# Tuning a nanobody against a Pseudanabaena four-helix bundle protein

The starting design was a 122-residue nanobody (VHH) that had no reliable modelled position on its target, a four-helix bundle protein from Pseudanabaena. The target sequence may represent just one domain.

Target: MSRDFITKYQELRVYQLAFEAAMSLRELEYELPEREKTLLAEPMLLAARLVFIHVAAAWHKRYAYRAFITGISEAAAQAAKAQSWIEFAVTCGYFDAEKGQEIYRQYDEIITALGRMSENASAWLVRGK

Starting nanobody: QVQLQESGGGSVQPGGSLTLSCAASGYNFRLGAMGWFRQAPGKENEGVAAIAIVTGFTTYADSVKGRFTISRDNAKDTVYLRMNSLKPEDTAIYYCASRYYDDDDADYKTYWGQGTQVTVSS

Modelled complex:
Amino acid sequence: MSRDFITKYQELRVYQLAFEAAMSLRELEYELPEREKTLLAEPMLLAARLVFIHVAAAWHKRYAYRAFITGISEAAAQAAKAQSWIEFAVTCGYFDAEKGQEIYRQYDEIITALGRMSENASAWLVRGK
Amino acid sequence: QVQLQESGGGSVQPGGSLTLSCAASGYNFRLGAMGWFRQAPGKENEGVAAIAIVTGFTTYADSVKGRFTISRDNAKDTVYLRMNSLKPEDTAIYYCASRYYDDDDADYKTYWGQGTQVTVSS
Repeated sequence: MSRDFITKYQELRVYQLAFEAAMSLRELEYELPEREKTLLAEPMLLAARLVFIHVAAAWHKRYAYRAFITGISEAAAQAAKAQSWIEFAVTCGYFDAEKGQEIYRQYDEIITALGRMSENASAWLVRGK
Repeated sequence: QVQLQESGGGSVQPGGSLTLSCAASGYNFRLGAMGWFRQAPGKENEGVAAIAIVTGFTTYADSVKGRFTISRDNAKDTVYLRMNSLKPEDTAIYYCASRYYDDDDADYKTYWGQGTQVTVSS
């Protein structure tokens, strides 16, 4: 019995986690002082968003092992950048420490998930349409 | 584990409307997509509509575009399929499904509801 289903990168657990974490950070943006908008807020939010963007792009690069691995690695790098910005904002007293630490832990889970995908990268590959 | 409970099926005349509901529980349903499949007598199971739970992105089979609308209420962990302009060809058992890709398994997991009958008479 054939069972067709609509398959998209949105079904990836790690994509959903990264999207939620970016939305949580977006909700904290207003806590940053105006002086920090250009040097902290913009790069922090960009890094957070690039996590799920790189995951989506990597999904469509599954024809080539190295392209897939590079895409997943870029997503992990952006997650680490987001964590570094969150840590800075918490240390400066801009974010509520508990909220900032929770989002930091969400990015830890995302980085771990991306690592698992990379360790099993050959299983994610597809052959032509 | 994921549990799905469907409701809202029944009989209607052609041109009528029904709304199906699927209440979900369990961790993984929130990190994936939910959708509806249907199986008419003597036919293969086919996808009808799906929604990504976190983002709200939707997809539809060509046969139902413009007539059916999938939506979610994340506060109630429920997904809805509003079916308008129903045709006899829409007669089937409708199954709610939850689907996701885990990080360490490139094969997706699919969880199914029990099915609810939709009958469009005449």

All structures and binding outcomes here were computed, and none was measured. Numbering runs sequentially along each chain, with no antibody scheme. Each step mutated the incumbent, meaning the best design so far, and was compared with it.

## Step 1: Position 108

Changing Y to F at position 108, in CDR3, was predicted to diminish binding. The mutation removed a hydroxyl, but neither version docked convincingly, so contacts could not explain the loss. The starting design remained the incumbent.

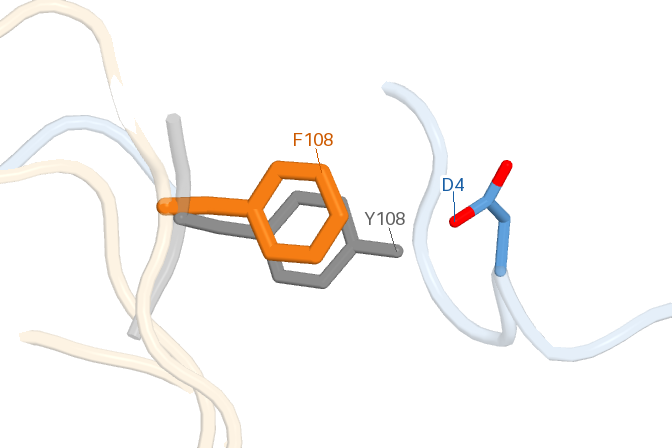
Y to F at position 108 near target D4, with the old side chain gray, the new one orange and target residues blue. The close-ups each come from a single predicted structure, whose polar contacts are dashed; the text goes by what most predictions agree on, which may be fewer bonds.

## Step 2: Positions 31 and 32

Two CDR1 mutations, L to I at position 31 and G to P at position 32, were together predicted to diminish binding. Proline restricts a backbone that glycine leaves flexible, which may have mattered, but there was no dependable pose to inspect. Both were discarded.

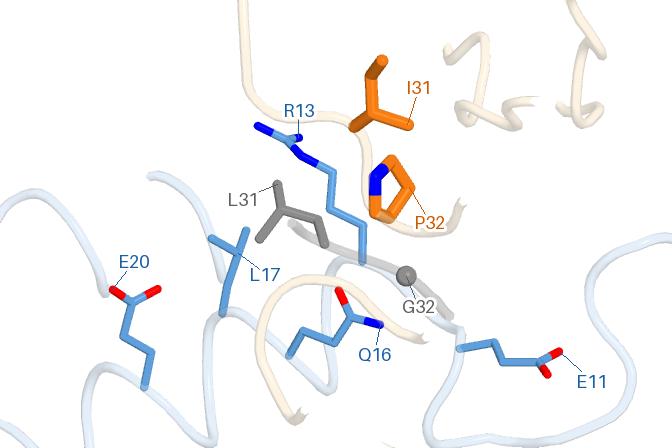
L to I at position 31 and G to P at position 32, with target R13, Q16, L17 and E20.

## Step 3: Position 31

On its own, L to I at position 31 left predicted binding about level and was not kept. The nanobody still had no settled placement. This pointed to the proline as the likely problem in step 2.

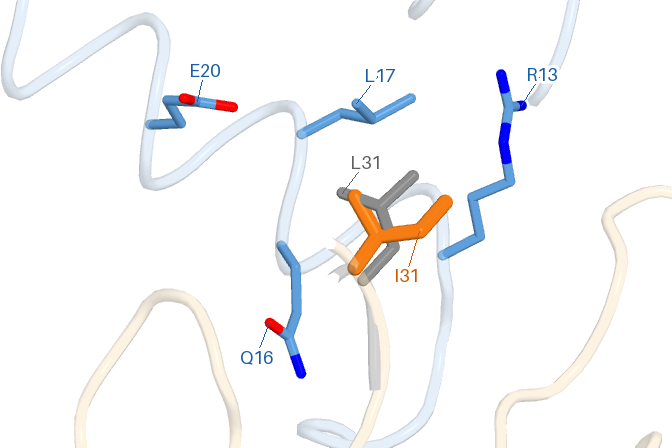
L to I at position 31, with target R13, Q16, L17 and E20.

## Step 4: Positions 101 and 105

In CDR3, Y to L at position 101 and D to N at position 105 made little difference to predicted binding. Removing an aromatic ring and a negative charge left the pose uncertain, and the incumbent stayed.

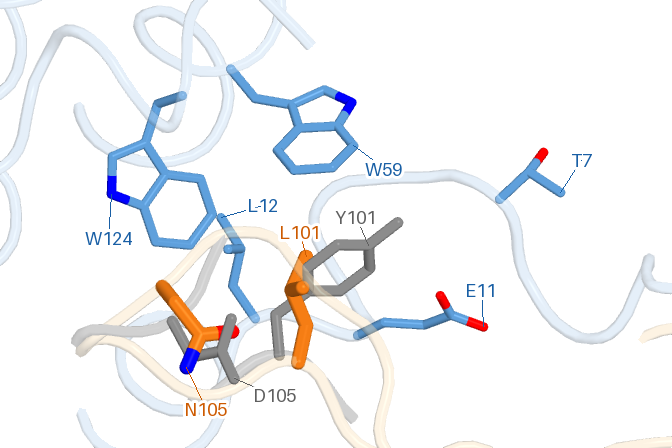
Y to L at position 101 and D to N at position 105, with target E11, L12, W59 and W124.

## Step 5: Positions 52 and 106

Pairing A to I at position 52 with A to P at position 106 was predicted to boost binding, and both were carried forward.

A credible pose now appeared. In CDR2, I52 lay against target I6 and Q10, while in CDR3, P106 rested on target A123 and W124. Isoleucine offers more nonpolar surface than alanine, and proline rings often sit well against tryptophan. This step alone could not divide the credit.

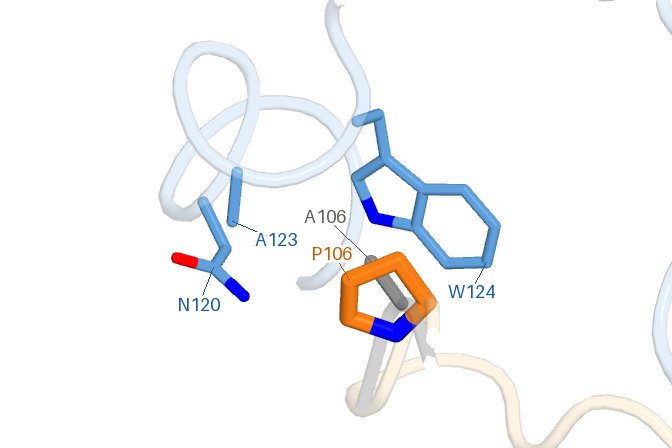
A to P at position 106, with target N120, A123 and W124.

## Step 6: Positions 31 and 101

Predicted binding rose with L to I at position 31 plus Y to Q at position 101, making this the new incumbent.

The binder's L31 had touched target R13, and I31 reached L17 as well, a natural hydrophobic partner. Its Y101 had leaned on target E11, L12, W59 and W124. The slimmer Q101 retained the packing against L12 and W124, along with the backbone-to-backbone hydrogen bonds to E11 and R13. Binder Y108 also gained contact with target E11. Either mutation could have contributed.

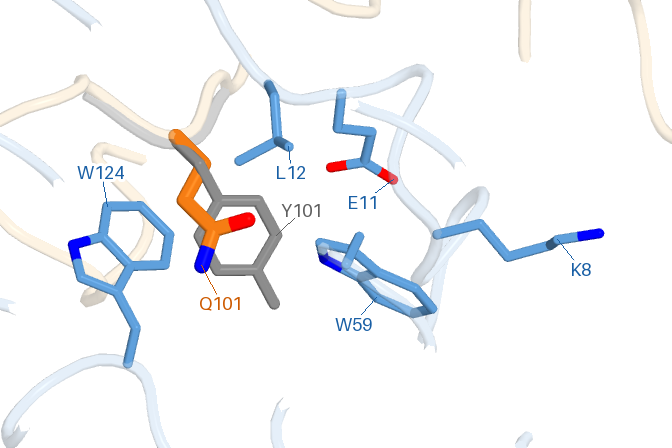
Y to Q at position 101, with target E11, L12, W59 and W124.

## Step 7: Positions 53 and 54

The CDR2 mutations I to Y at position 53 and V to P at position 54 were predicted to diminish binding and were dropped.

Binder I53 had only grazed target Q16, whereas V54 had nestled against Q16, F19 and E20 and made a backbone hydrogen bond to Q16. Afterwards, the pose became unreliable. Proline lacks a backbone NH and may have disrupted that arrangement, though the bulky tyrosine could equally have been responsible.

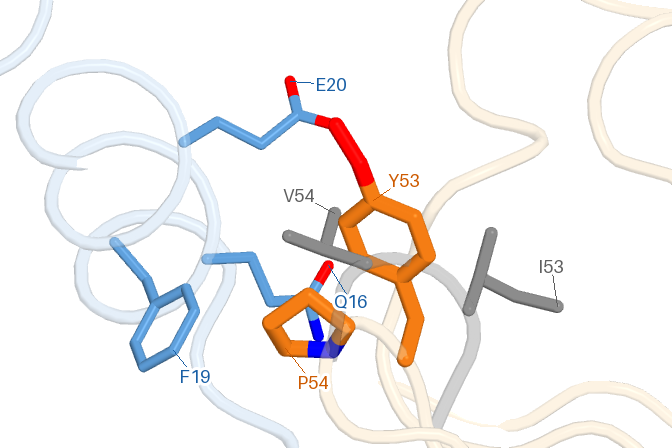
I to Y at position 53 and V to P at position 54, with target Q16, F19 and E20.

## Step 8: Position 100

A boost in binding was predicted for Y to T at position 100, which joined the incumbent.

This CDR3 tyrosine had merely brushed target E11, and threonine made no consistent target contact. Elsewhere, binder I31 picked up target Q16, and R99 packed against target D4. The benefit was probably indirect, with the smaller residue letting the loops settle.

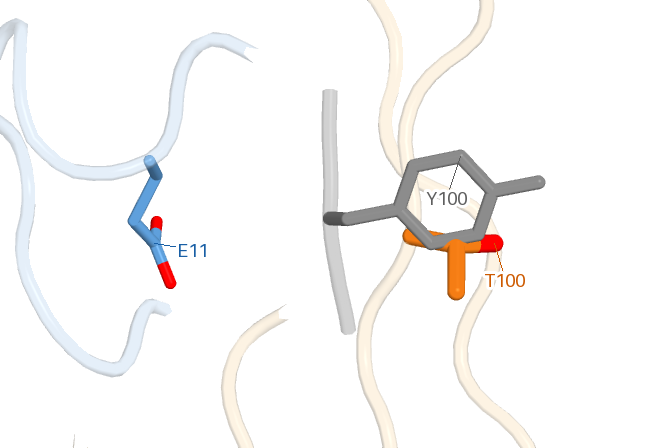
Y to T at position 100, with target E11.

## Step 9: Position 106

Reverting P to A at position 106 left predicted binding essentially unchanged, so the incumbent kept its proline.

Alanine touched the same target residues, A123 and W124. Binder V54 gained a backbone hydrogen bond to target Q16, while F57 and R99 lost their packing against target I6 and D4, respectively. Proline looked dispensable here, suggesting that I52 had mattered more in step 5, although the background had since changed.

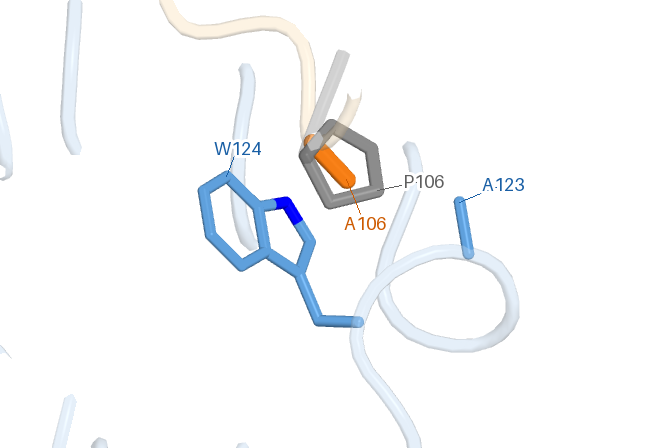
P to A at position 106, with target A123 and W124.

## Step 10: Positions 30 and 32

Together, R to Y at position 30 and G to N at position 32 were predicted to diminish binding sharply. Neither was kept.

Binder R30 had formed a salt bridge with target E20, and the backbone of G32 had hydrogen-bonded to target Q16. The mutant no longer docked reliably. Tyrosine could not supply the positive charge, and asparagine may have crowded the close backbone approach. Both replacements of G32 had now accompanied losses, though neither was tested alone.

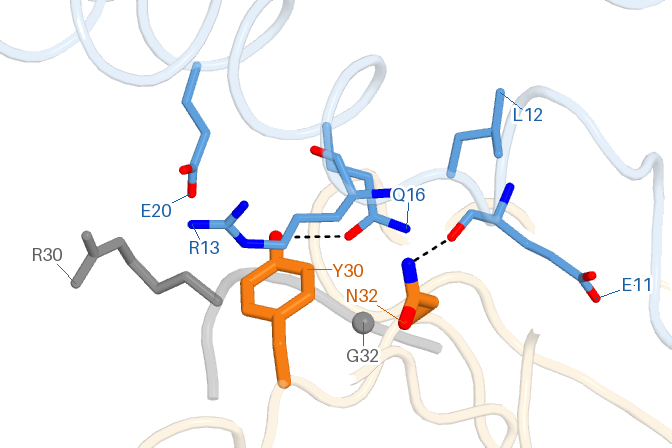
R to Y at position 30 and G to N at position 32, with target R13, Q16 and E20.

## Step 11: Position 99

Swapping R to L at position 99 was predicted to diminish binding, and the arginine stayed.

From CDR3, R99 had made salt bridges with target D4 and E11 and packed against D4 and F5. Leucine held no lasting contact. The pose shifted, separating binder F37 from target R3, and binder I52 and F57 from target I6. The arginine's reach and charge apparently anchored this acidic patch.

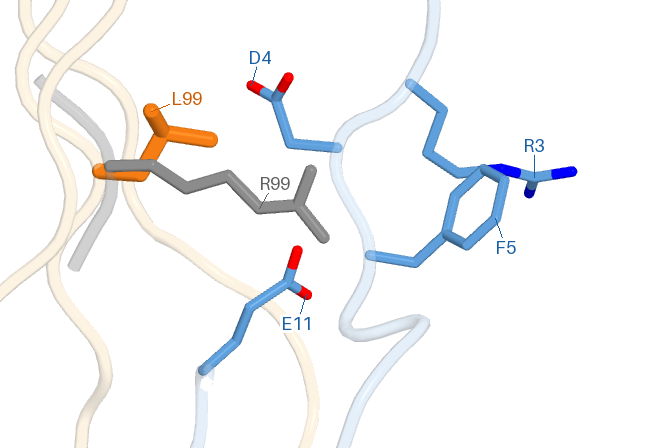
R to L at position 99, with target R3, D4, F5 and E11.

## Step 12: Position 101

Going back from Q to Y at position 101 was predicted to diminish binding, so glutamine was retained.

Tyrosine actually touched more of the target, adding E11, L12 and W59 to glutamine's contact with W124, and binder T100 gained a hydrogen bond to the E11 backbone. However, binder R99 and Y108 lost their packing against target D4 and E11, respectively. The ring may have kept its neighbours from seating well. This reversal supported a real contribution from Q101 in step 6.

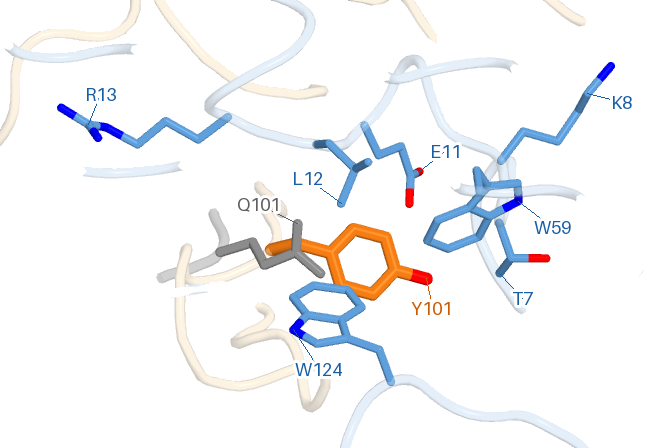
Q to Y at position 101, with target E11, L12, W59 and W124.

## Step 13: Positions 102 and 103

With D to N at position 102 and D to R at position 103, predicted binding fell steeply, and the incumbent stood.

Binder D103 had made a salt bridge with target R13 and packed against A113 and R116, but R103 only skimmed target W124. The pose moved. Binder N102 met target L12, R13 and W124 and hydrogen-bonded to the R13 backbone, where D102 had barely reached W124. Binder D104 also engaged W124, while P106 lost both it and A123. Reversing a charge beside two target arginines was the likeliest cause, though it was not isolated.

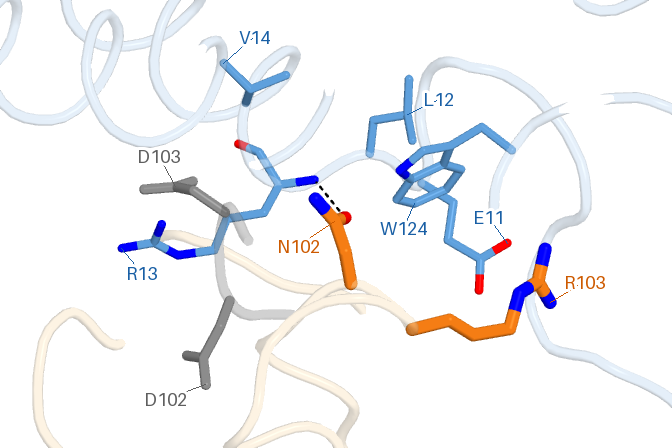
D to N at position 102 and D to R at position 103, with the old binder overlaid on the new pose near target L12, R13 and W124.

## Step 14: Position 108

Tried in the current background, Y to F at position 108 was predicted to boost binding and was adopted.

Both rings lay against target E11, and binder R99 lost its packing against target D4, so the contacts offered no clear explanation. The same mutation had hurt in step 1, before any firm pose existed, so its effect evidently depended on the rest of the design.

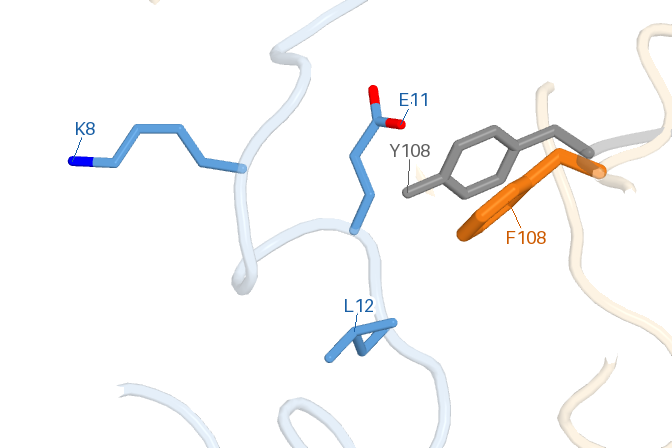
Y to F at position 108, with target K8, E11 and L12.

## Step 15: Positions 57 and 105

No appreciable change in binding was predicted for F to Y at position 57 with D to S at position 105, and neither was adopted.

In CDR2, Y57 kept phenylalanine's contact with target I6 and added Q10. Binder S105, like the aspartate, scarcely touched target N120 and W124, while D104 gained packing against target R116. Both mutated sites seemed tolerant of these modest changes.

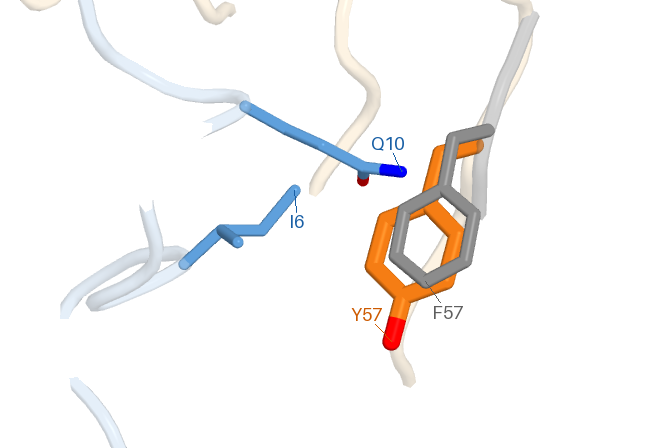
F to Y at position 57, with target I6 and Q10.

## The final design and what the target wants

The best design came from step 14. It carried I31, I52, T100, Q101, P106 and F108, and was predicted to bind far better than the start, with moderate confidence in its interface.

Final nanobody: QVQLQESGGGSVQPGGSLTLSCAASGYNFRIGAMGWFRQAPGKENEGVAAIIIVTGFTTYADSVKGRFTISRDNAKDTVYLRMNSLKPEDTAIYYCASRTQDDDDPDFKTYWGQGTQVTVSS

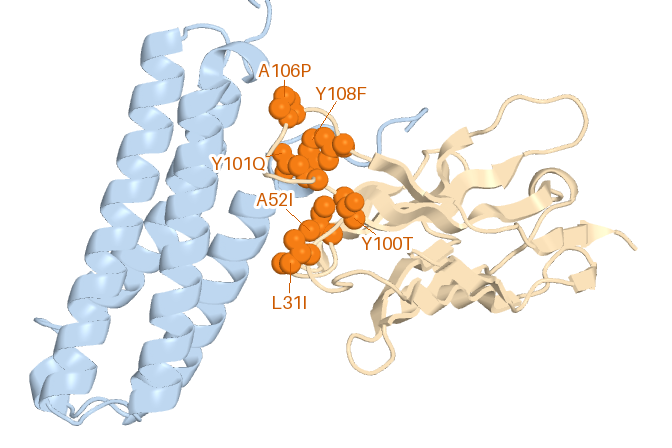
The final complex, with the target pale blue, the binder pale orange and side chains that differ from the start shown as orange spheres.

The predictions favored matching the target's charges. Binder R99 paired with target D4 and E11, and R30 with target E20. Target R13 and R116 suited an acidic CDR3, with D104 making the salt bridges in the final model.

They also favored nonpolar packing around those pairs. Target F5 sat among binder A33, F37, A50, A97 and R99, and target I6 met I52 and F57. Along the target helix spanning Q16 to E20, binder I31, V54 and T55 supplied compact, branched side chains, while G32 offered a backbone hydrogen bond. In CDR3, the models preferred threonine at 100, glutamine at 101 and phenylalanine at 108, and either proline or alanine served at 106 against target A123 and W124.

The predictions argued against losing R99 or putting tyrosine at 100 or 101. Because the evidence came from paired mutations, they argued less conclusively against replacing R30 or G32, placing tyrosine and proline at 53 and 54, or adding positive charge at 103.